# Redesigning a minibinder for a MarR family transcriptional regulator

The target is a MarR family transcriptional regulator: MDHDGDRSGTDGDADGDPFEADDDRVALGLALLARLEHDSLSLADAVDRIETVTSDPTITRTILDEAELRGIIDRDDGIVRPKSRQYVRFGQDIVTKEGEFSCRRCGSGLSTGYFIDLEAGELGPFGSSCIRKVTGRDG

The starting binder: PRSEADAILDLIEWIIEDYGKAPDPDEEEREEFREYRKYFKKLLKSRDGDGGEPGDPDLDEFIRFLEEYAKRNSPSFARVVLRLLRKLRRQ

In silico complex, binder last:
């Protein structure tokens, strides 16, 4: 069994340690999932959102499994349901910056980047269309 | 998973199986999806080194098949799986 035995006692500030970077990515992914406005989304859409946090498929799976275990999401017959109603607040939780960016979701070049200020860290940049898709605000 | 490629394939498989459980695609979409899932299973078999048959799909053929599927069906499903397949191809 791949029970991971929770032996990751490192303090998370070691330079170049992939394990510590992995813990930061998991925390950020969980923080994102806790703030989604979607009523529901497919597993593919959930992976799409999490891939803005990490490109590592193992970390992606860990985020989804841990979110379900903690009750941040429910999964039922092809549907992922975020459980928190503490949505990203576009006036309060989103920071805009001018510069040259690539959207973390689609890769498009941006002159204005939108960043989500989550409890576990900042996520971005996104274009305006992609940040609405990631957060679930496009309805 | 034993490697990054295996982890990518496991995630794709999870997405494909979960999509098949989702309520209410129309019957044509379900039939095309079933063909897609069957094609993916053949890809998995050929990558395990079981000596796939001549004409079994390779990764590039699978990507092209999904691109055609995406023209008529869910863009987010296809986009996510295509992104993962392209990452796998770079392995």
């Amino acid at each position: 069994m791949d029970h991971d035995g929770d032996r990751s006692g490192t303090d998370g500030d070691a330079d170049g340690d992939p394990f510590e970077a992995d813990d930061d990515r998991v925390a950020l992914g969980l923080a994102l999932l806790a703030r989604l406005e979607h009523d529901s989304l497919s597993l593919a859409d959930a992976v799409d959102r999490i891939e803005t946090v990490t490109s590592d498929p193992t970390i992606t799976r860990t985020i989804l499994d841990e979110a379900e275990l903690r009750g941040i999401i429910d999964r039922d017959d092809g549907i992922v349901r975020p459980k928190s109603r503490q949505y990203v607040r576009f006036g309060q939780d989103i920071v805009t910056k001018e510069g040259e960016f690539s959207c973390r979701r689609c890769g498009s070049g941006l002159s204005t980047g939108y960043f989500i200020d989550l409890e576990a860290g900042e996520l971005g940049p996104f274009g305006s269309s992609c940040i609405r898709k990631v957060t679930g605000r496009d309805g | 998973p034993r490697s990054e490629a295996d982890a990518i394939l496991d995630l794709i498989e999870w997405i494909i199986e979960d999509y098949g459980k989702a309520p209410d695609p129309d019957e044509e979409e379900r039939e095309e999806f079933r063909e897609y899932r069957k094609y993916f299973k053949k890809l998995l078999k050929s990558r395990d080194g079981d000596g796939g048959e001549p004409g079994d799909p390779d990764l590039d053929e699978f990507i092209r098949f999904l691109e055609e599927y995406a023209k008529r069906n869910s863009p987010s499903f296809a986009r996510v799986v295509l992104r993962l397949l392209r990452k796998l191809r770079r392995q």

Every structure and binding outcome here is computed, not measured.

## Trial 1

The binder changes D to Y at position 18 and L to Q at position 84. D18 packs on the target's L43 and G78 and forms a salt bridge with its R75, while L84 grazes its E51.

Relative to the starting design, the pair is predicted to strongly disfavor complex formation. No reliable pose emerges. Tyrosine cannot replace the salt bridge, a plausible cause.

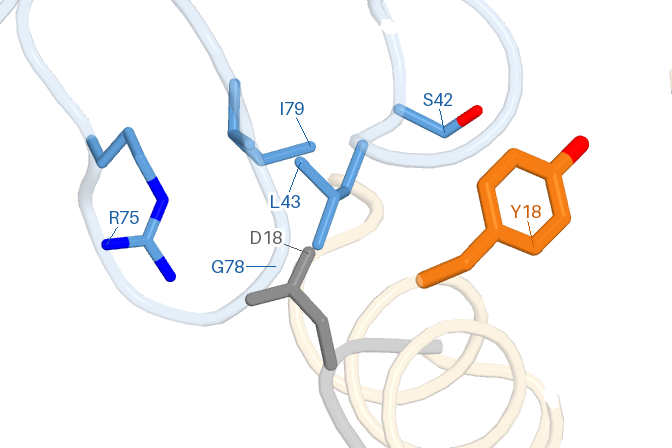
D to Y at position 18, overlaid on the earlier pose, with the old side chain gray, the new one orange and target residues, including L43, R75 and G78, blue. Here and below, any dashes link polar atoms that lie close in one sampled model; a bond that most other predictions lack is treated as absent in the text.

## Trial 2

The changes are W to H at position 14, I to Y at 15 and F to L at 77. W14 lies against the target's L43, R61, L64 and R75, I15 against its L43, A44 and V47, and F77 against its A44.

Here predicted binding drops sharply, and the binder's placement is uncertain. Reshaping three hydrophobic contacts together probably spoils the fit.

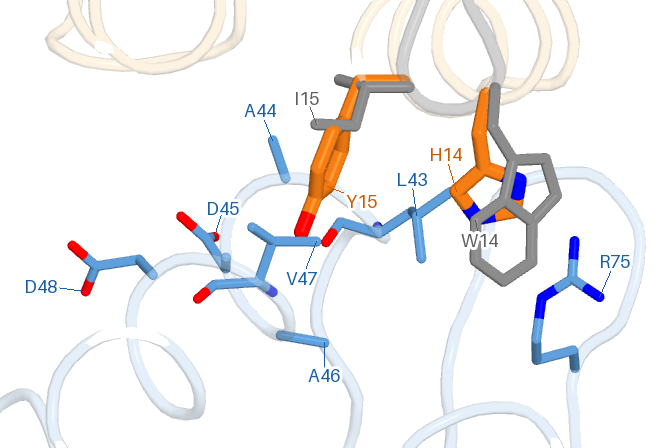
W to H at 14 and I to Y at 15, overlaid on the earlier pose near target L43, A44 and V47.

## Trial 3

Next come D to E at position 18 and K to R at 87. D18 pairs with the target's R75, and K87 hydrogen-bonds to the backbone of its S55.

Against the running best, this is predicted to be a better binder, and both changes carry forward. E18 keeps the salt bridge and adds a hydrogen bond to the target's G78 backbone. R87 keeps the S55 bond and gains a salt bridge with target E51. Extra reach may help both. Elsewhere, binder A22 gains a backbone hydrogen bond with target D77, while binder S76 loses its bond to target D45.

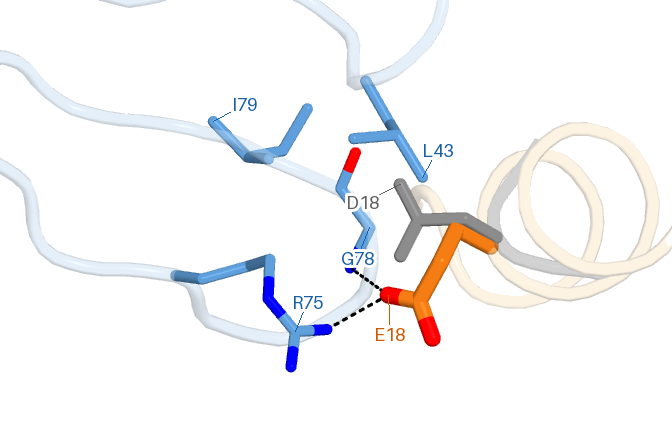
D to E at 18, with target L43, R75 and G78.

## Trial 4

This trial changes A to E at position 7, I to R at 8 and W to E at 14. A7 and I8 rest on the target's P57, and W14 covers its L43 and L64.

Versus the running best, the variant is probably a much weaker binder. It has no dependable pose. Putting a charge where tryptophan covered leucines is a likely liability.

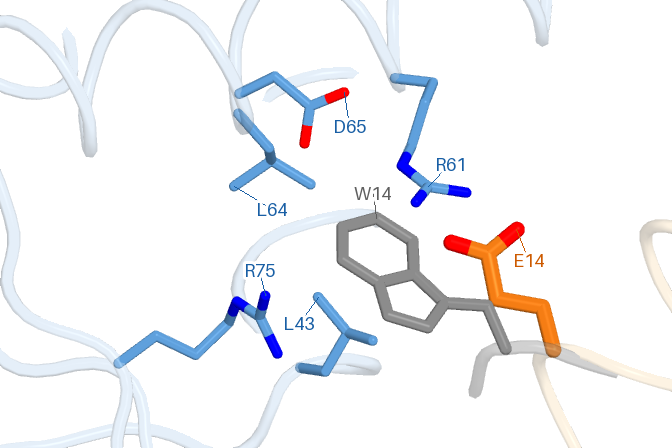
W to E at 14, overlaid on the earlier pose near target L43, R61 and L64.

## Trial 5

The changes are E to N at position 18, S to T at 76 and R to H at 83. E18 pairs with the target's R75, S76 brushes its S42, A44 and D45, and R83 forms salt bridges with its D48 and E51.

The computed verdict on binding is strongly unfavorable. T76 gains a hydrogen bond to target D45, but N18 retains only packing and H83 hardly reaches target E51. Binder R87 also loses its salt bridge. The missing charge pairs probably outweigh the gain.

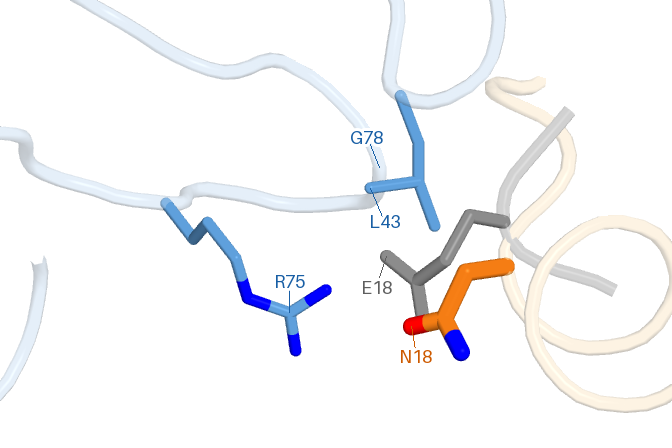
E to N at 18, with target L43, R75 and G78.

## Trial 6

The binder's fourth helix changes F to Y at position 77, R to S at 79, V to G at 80 and R to Y at 87. F77 skims the target's A44, and V80 sits on its A44, V47 and D48. R79 and R87 pair with its D48 and E51, respectively.

The variant is expected to fall far short of the running best in binding. Its pose is unresolved. Two salt bridges become impossible, and glycine may both leave a cavity and loosen the helix.

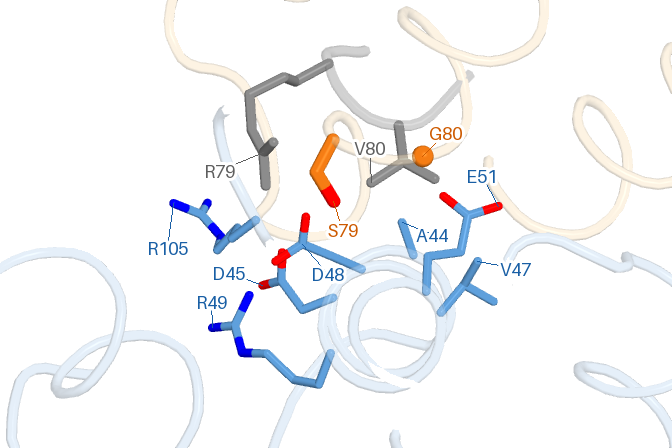
R to S at 79 and V to G at 80, overlaid on the earlier pose near target A44, V47 and D48.

## Trial 7

The changes are A to N at position 7, S to T at 76 and L to N at 84. A7 rests on the target's P57, while S76 and L84 only graze the target, near its D45 and E51 respectively.

In the model, these changes favor complex formation, and all three join the running best. N7 keeps its packing and hydrogen-bonds to target T58, T76 packs on target D45 and D48, and N84 hydrogen-bonds to target E51. Small polar groups seem to suit this polar rim, even though binder R79 loses its salt bridge and A22 its backbone bond.

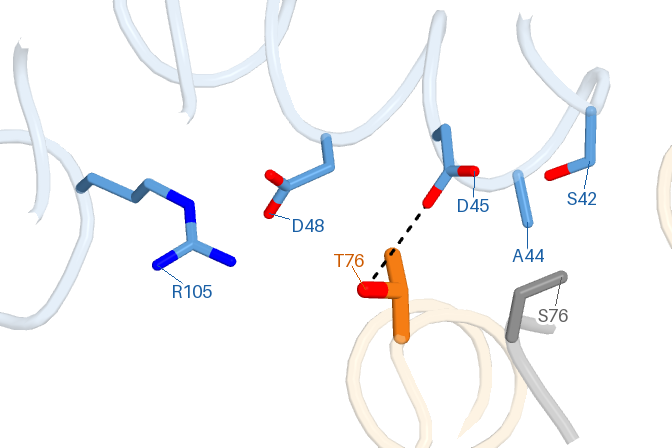
S to T at 76, with target A44, D45 and D48.

## Trial 8

Now the binder changes E to H at position 18, T to Y at 76 and V to M at 80. E18 engages the target's R75 and G78, T76 its D45 and D48, and V80 its V47 and D48.

Computed binding falls steeply, with no trustworthy pose. Histidine removes the negative charge, and the larger tyrosine and methionine may crowd the target's helix.

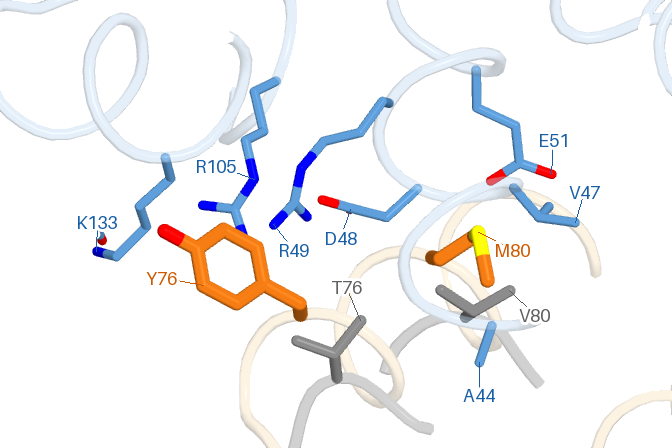
T to Y at 76 and V to M at 80, overlaid on the earlier pose near target A44, V47 and D48.

## Trial 9

The changes are W to R at position 14 and V to P at 80. W14 contacts the target's L43, R61, L64 and R75, and V80 its V47 and D48.

The pair is predicted to make a far poorer binder. No clear pose forms. Arginine could be repelled by the two target arginines, and proline tends to break helices.

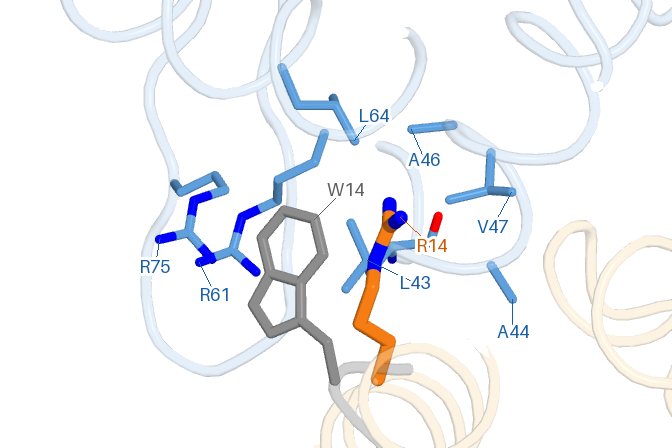
W to R at 14, overlaid on the earlier pose near target L43, R61 and R75.

## Trial 10

This trial changes N to Q at position 7, E to A at 18, K to H at 21 and R to Y at 87. N7 bonds to the target's T58, K21 leans on its D77, and E18 and R87 pair with its R75 and E51.

The variant is probably much weaker than the running best. Its placement is unreliable, but alanine and tyrosine rule out two salt bridges, which may explain the loss.

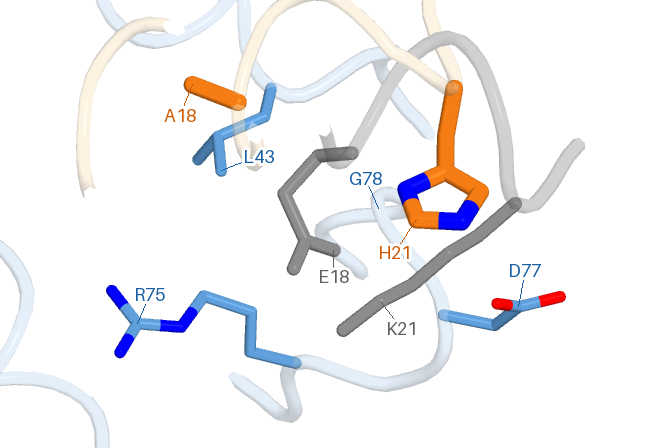
E to A at 18 and K to H at 21, with target R75, D77 and G78.

## Trial 11

The changes are I to V at position 8 and E to F at 18. I8 touches the target's P57, and E18 bonds to its R75 and G78.

The prediction for binding is heavily unfavorable, with no settled pose. Phenylalanine can make neither of glutamate's polar interactions, so it is the likelier cause.

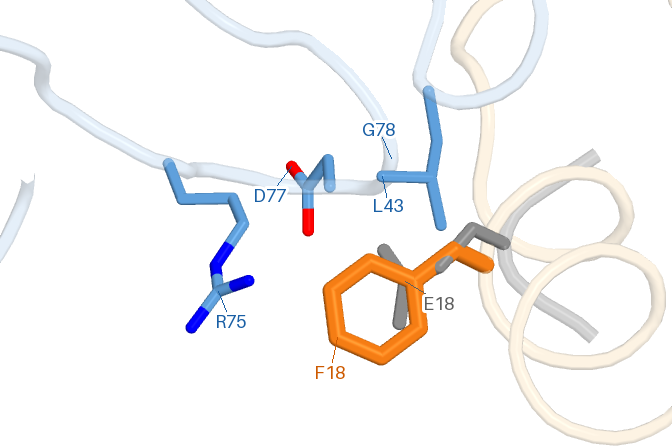
E to F at 18, with target L43, R75 and G78.

## Trial 12

Next are E to D at position 18, R to Q at 79 and R to Y at 83. E18 bonds to the target's R75 and G78, R79 lies near its like-charged R105, and R83 pairs with its D48 and E51.

Binding is expected to fall well below the running best, and the pose is uncertain. Aspartate reached target R75 in the starting design, so suspicion falls more on losing R83.

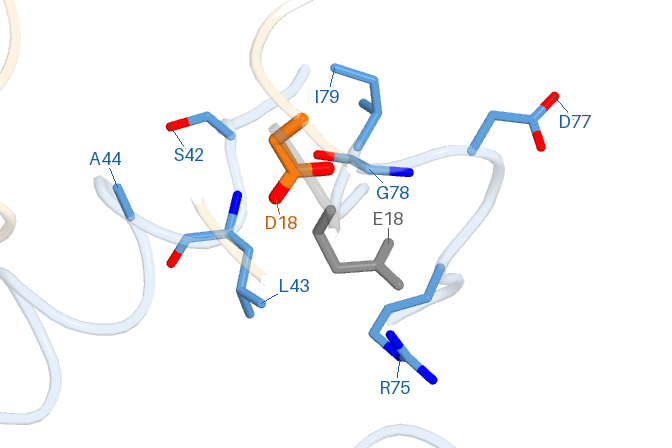
E to D at 18, overlaid on the earlier pose near target L43, R75 and G78.

## Trial 13

The changes are I to L at position 15 and R to F at 87. I15 nestles against the target's L43, A44 and V47, while R87 engages its E51 and S55.

Together they are predicted to strongly disfavor the complex. No convincing pose remains. Phenylalanine forfeits a salt bridge, and leucine's different branching may fit less well.

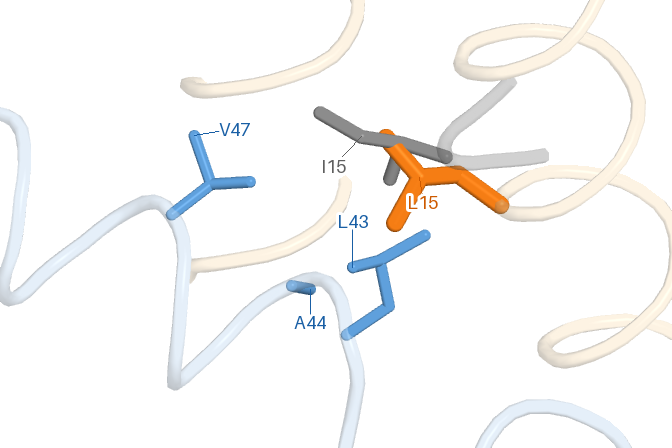
I to L at 15, with target L43, A44 and V47.

## Trial 14

The binder changes I to R at position 8, A to I at 22, Y to M at 39 and R to K at 79. I8 rests on the target's P57, A22 grazes its D77, Y39 makes no lasting contact, and R79 sits near its R105.

Here modelled binding rises, and all four changes carry forward. R8 still packs on target P57 and adds a hydrogen bond to its S55 backbone, so this change alone is unlikely to explain trial 4. I22 packs on target G78 and I79, plausibly extending the hydrophobic contact. Neither M39 nor K79 touches the target consistently, though the like-charge pairing disappears.

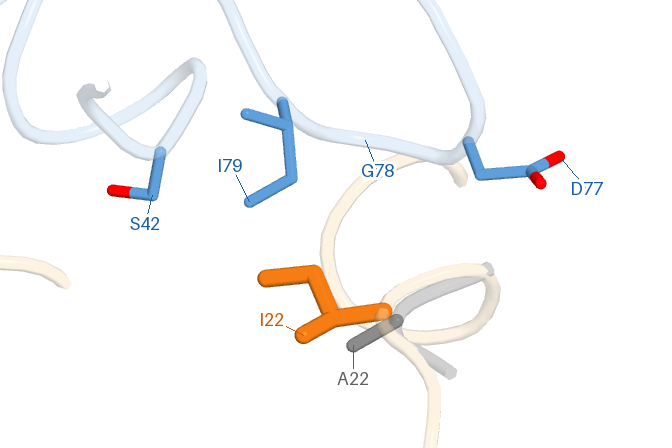
A to I at 22, with target D77, G78 and I79.

## Trial 15

The changes are N to H at position 7, I to E at 15 and R to Q at 87. N7 contacts the target's P57 and T58, I15 its L43, A44 and V47, and R87 its E51 and S55.

The result is predicted to be a far poorer binder, with no reliable pose. Burying glutamate against nonpolar residues is probably costly, and glutamine lacks the charge for a salt bridge.

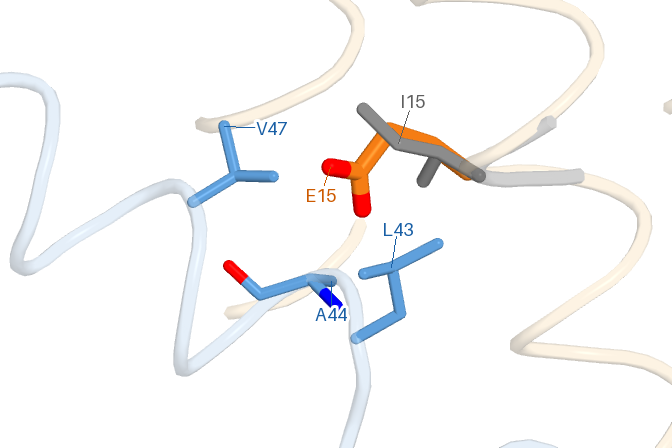
I to E at 15, overlaid on the earlier pose near target L43, A44 and V47.

## Trial 16

This trial changes E to Q at position 18 and R to K at 83. E18 forms a salt bridge with the target's R75, and R83 with its D48 and E51.

The variant is probably a much weaker binder. Q18 keeps the packing and the target G78 hydrogen bond but loses the salt bridge. K83 leaves both acids and bonds to the target's R105 backbone. Similar shape at 18 and the same charge at 83 apparently do not suffice.

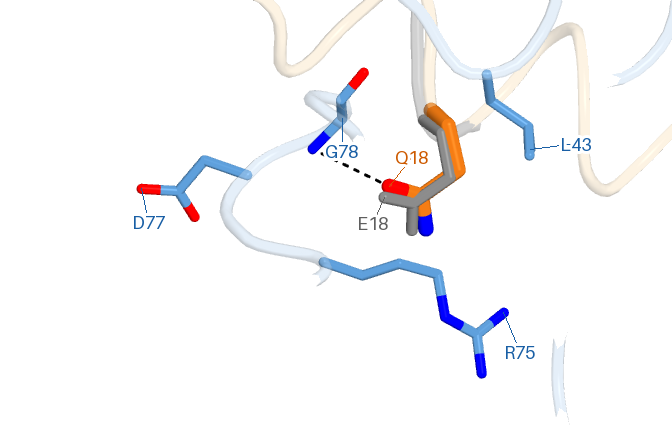
E to Q at 18, with target L43, R75 and G78.

## Trial 17

The changes are E to L at position 4, W to E at 14 and R to E at 86. E4 touches the target's P57, W14 spans its L43, R61, L64 and R75, and R86 has no lasting contact.

The computed effect on binding is strongly unfavorable. The pose shifts, none of the new residues holds a contact, and binder E18 loses target R75. This suggests that W14 anchors the binder.

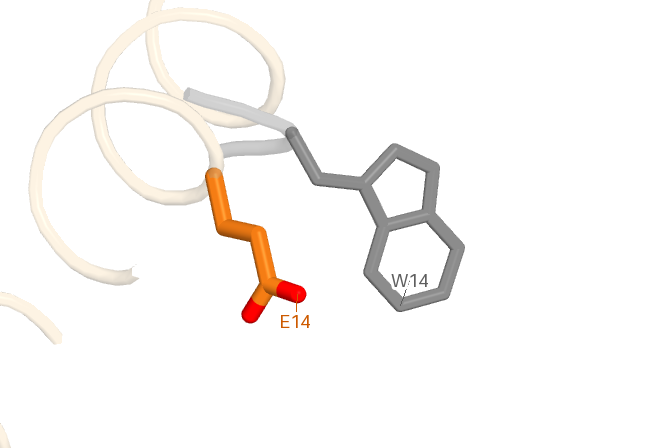
W to E at 14, with the old binder overlaid on the new pose and no target residue close enough to draw.

## Trial 18

Next come L to I at position 11, I to V at 22 and R to L at 87. L11 packs on the target's P57 and T60, I22 on its G78 and I79, and R87 engages its E51 and S55.

The variant is expected to bind far less well than the running best. I11 and V22 keep the same partners, but L87 only brushes target S55, and binder R83 loses target D48. The lost salt bridges are the likeliest explanation.

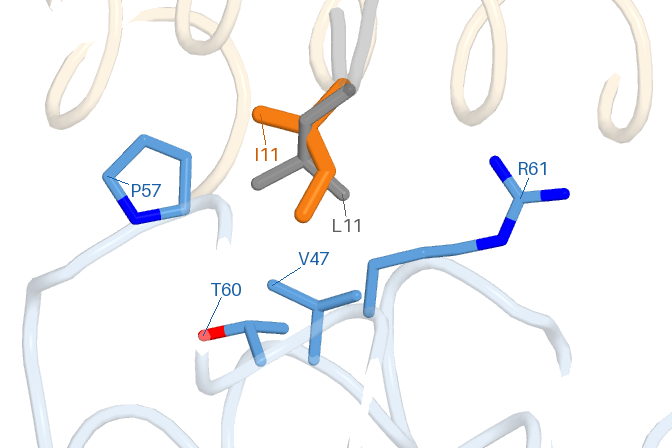
L to I at 11, with target V47, P57 and T60.

## Trial 19

The changes are W to M at position 14, I to E at 15, F to N at 77 and R to M at 83. W14, I15 and F77 cover the target's surface around L43 and A44, and R83 pairs with its D48 and E51.

The set is predicted to strongly disfavor complex formation. The pose is unresolved, probably because hydrophobic packing and charge pairing suffer together.

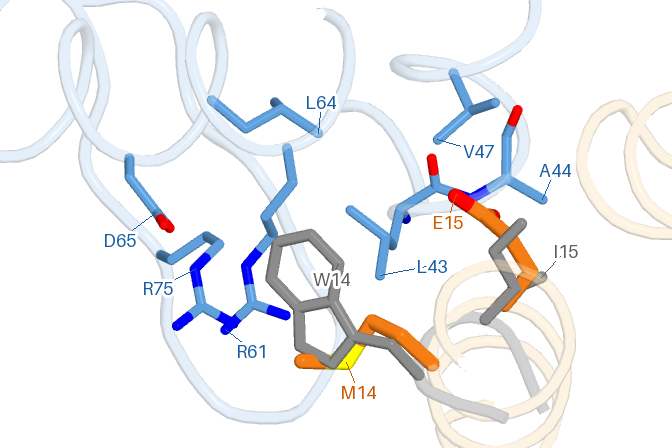
W to M at 14 and I to E at 15, overlaid on the earlier pose near target L43, V47 and L64.

## What this target wants

The best design comes from trial 14 and includes the changes from trials 3 and 7. It has a confidently modelled interface and is predicted to bind far better than the starting design.

Its sequence: PRSEADNRLDLIEWIIEEYGKIPDPDEEEREEFREYRKMFKKLLKSRDGDGGEPGDPDLDEFIRFLEEYAKRNSPTFAKVVLRNLRRLRRQ

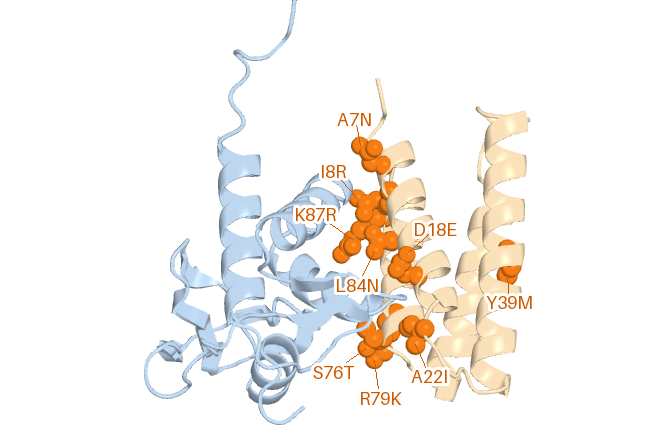
The final complex, with the target pale blue, the binder pale orange and side chains that differ from the start as orange spheres.

Every trial combines changes, so individual roles are inferred. The predictions favor a hydrophobic center, with binder W14 and I15 around target L43, supported by binder L11, F77 and V80 and extended by I22 on target G78 and I79.

Around that center, they favor long charged side chains: binder E18 for target R75, R83 for target D48 and E51, and R87 for target E51. At the rim, binder N7, R8, T76 and N84 supply hydrogen bonds or packing.

The predictions argue against charges at binder positions 14 and 15, neutral residues at 18, 83 and 87, lysine at 83, and glycine, proline or extra bulk at 80.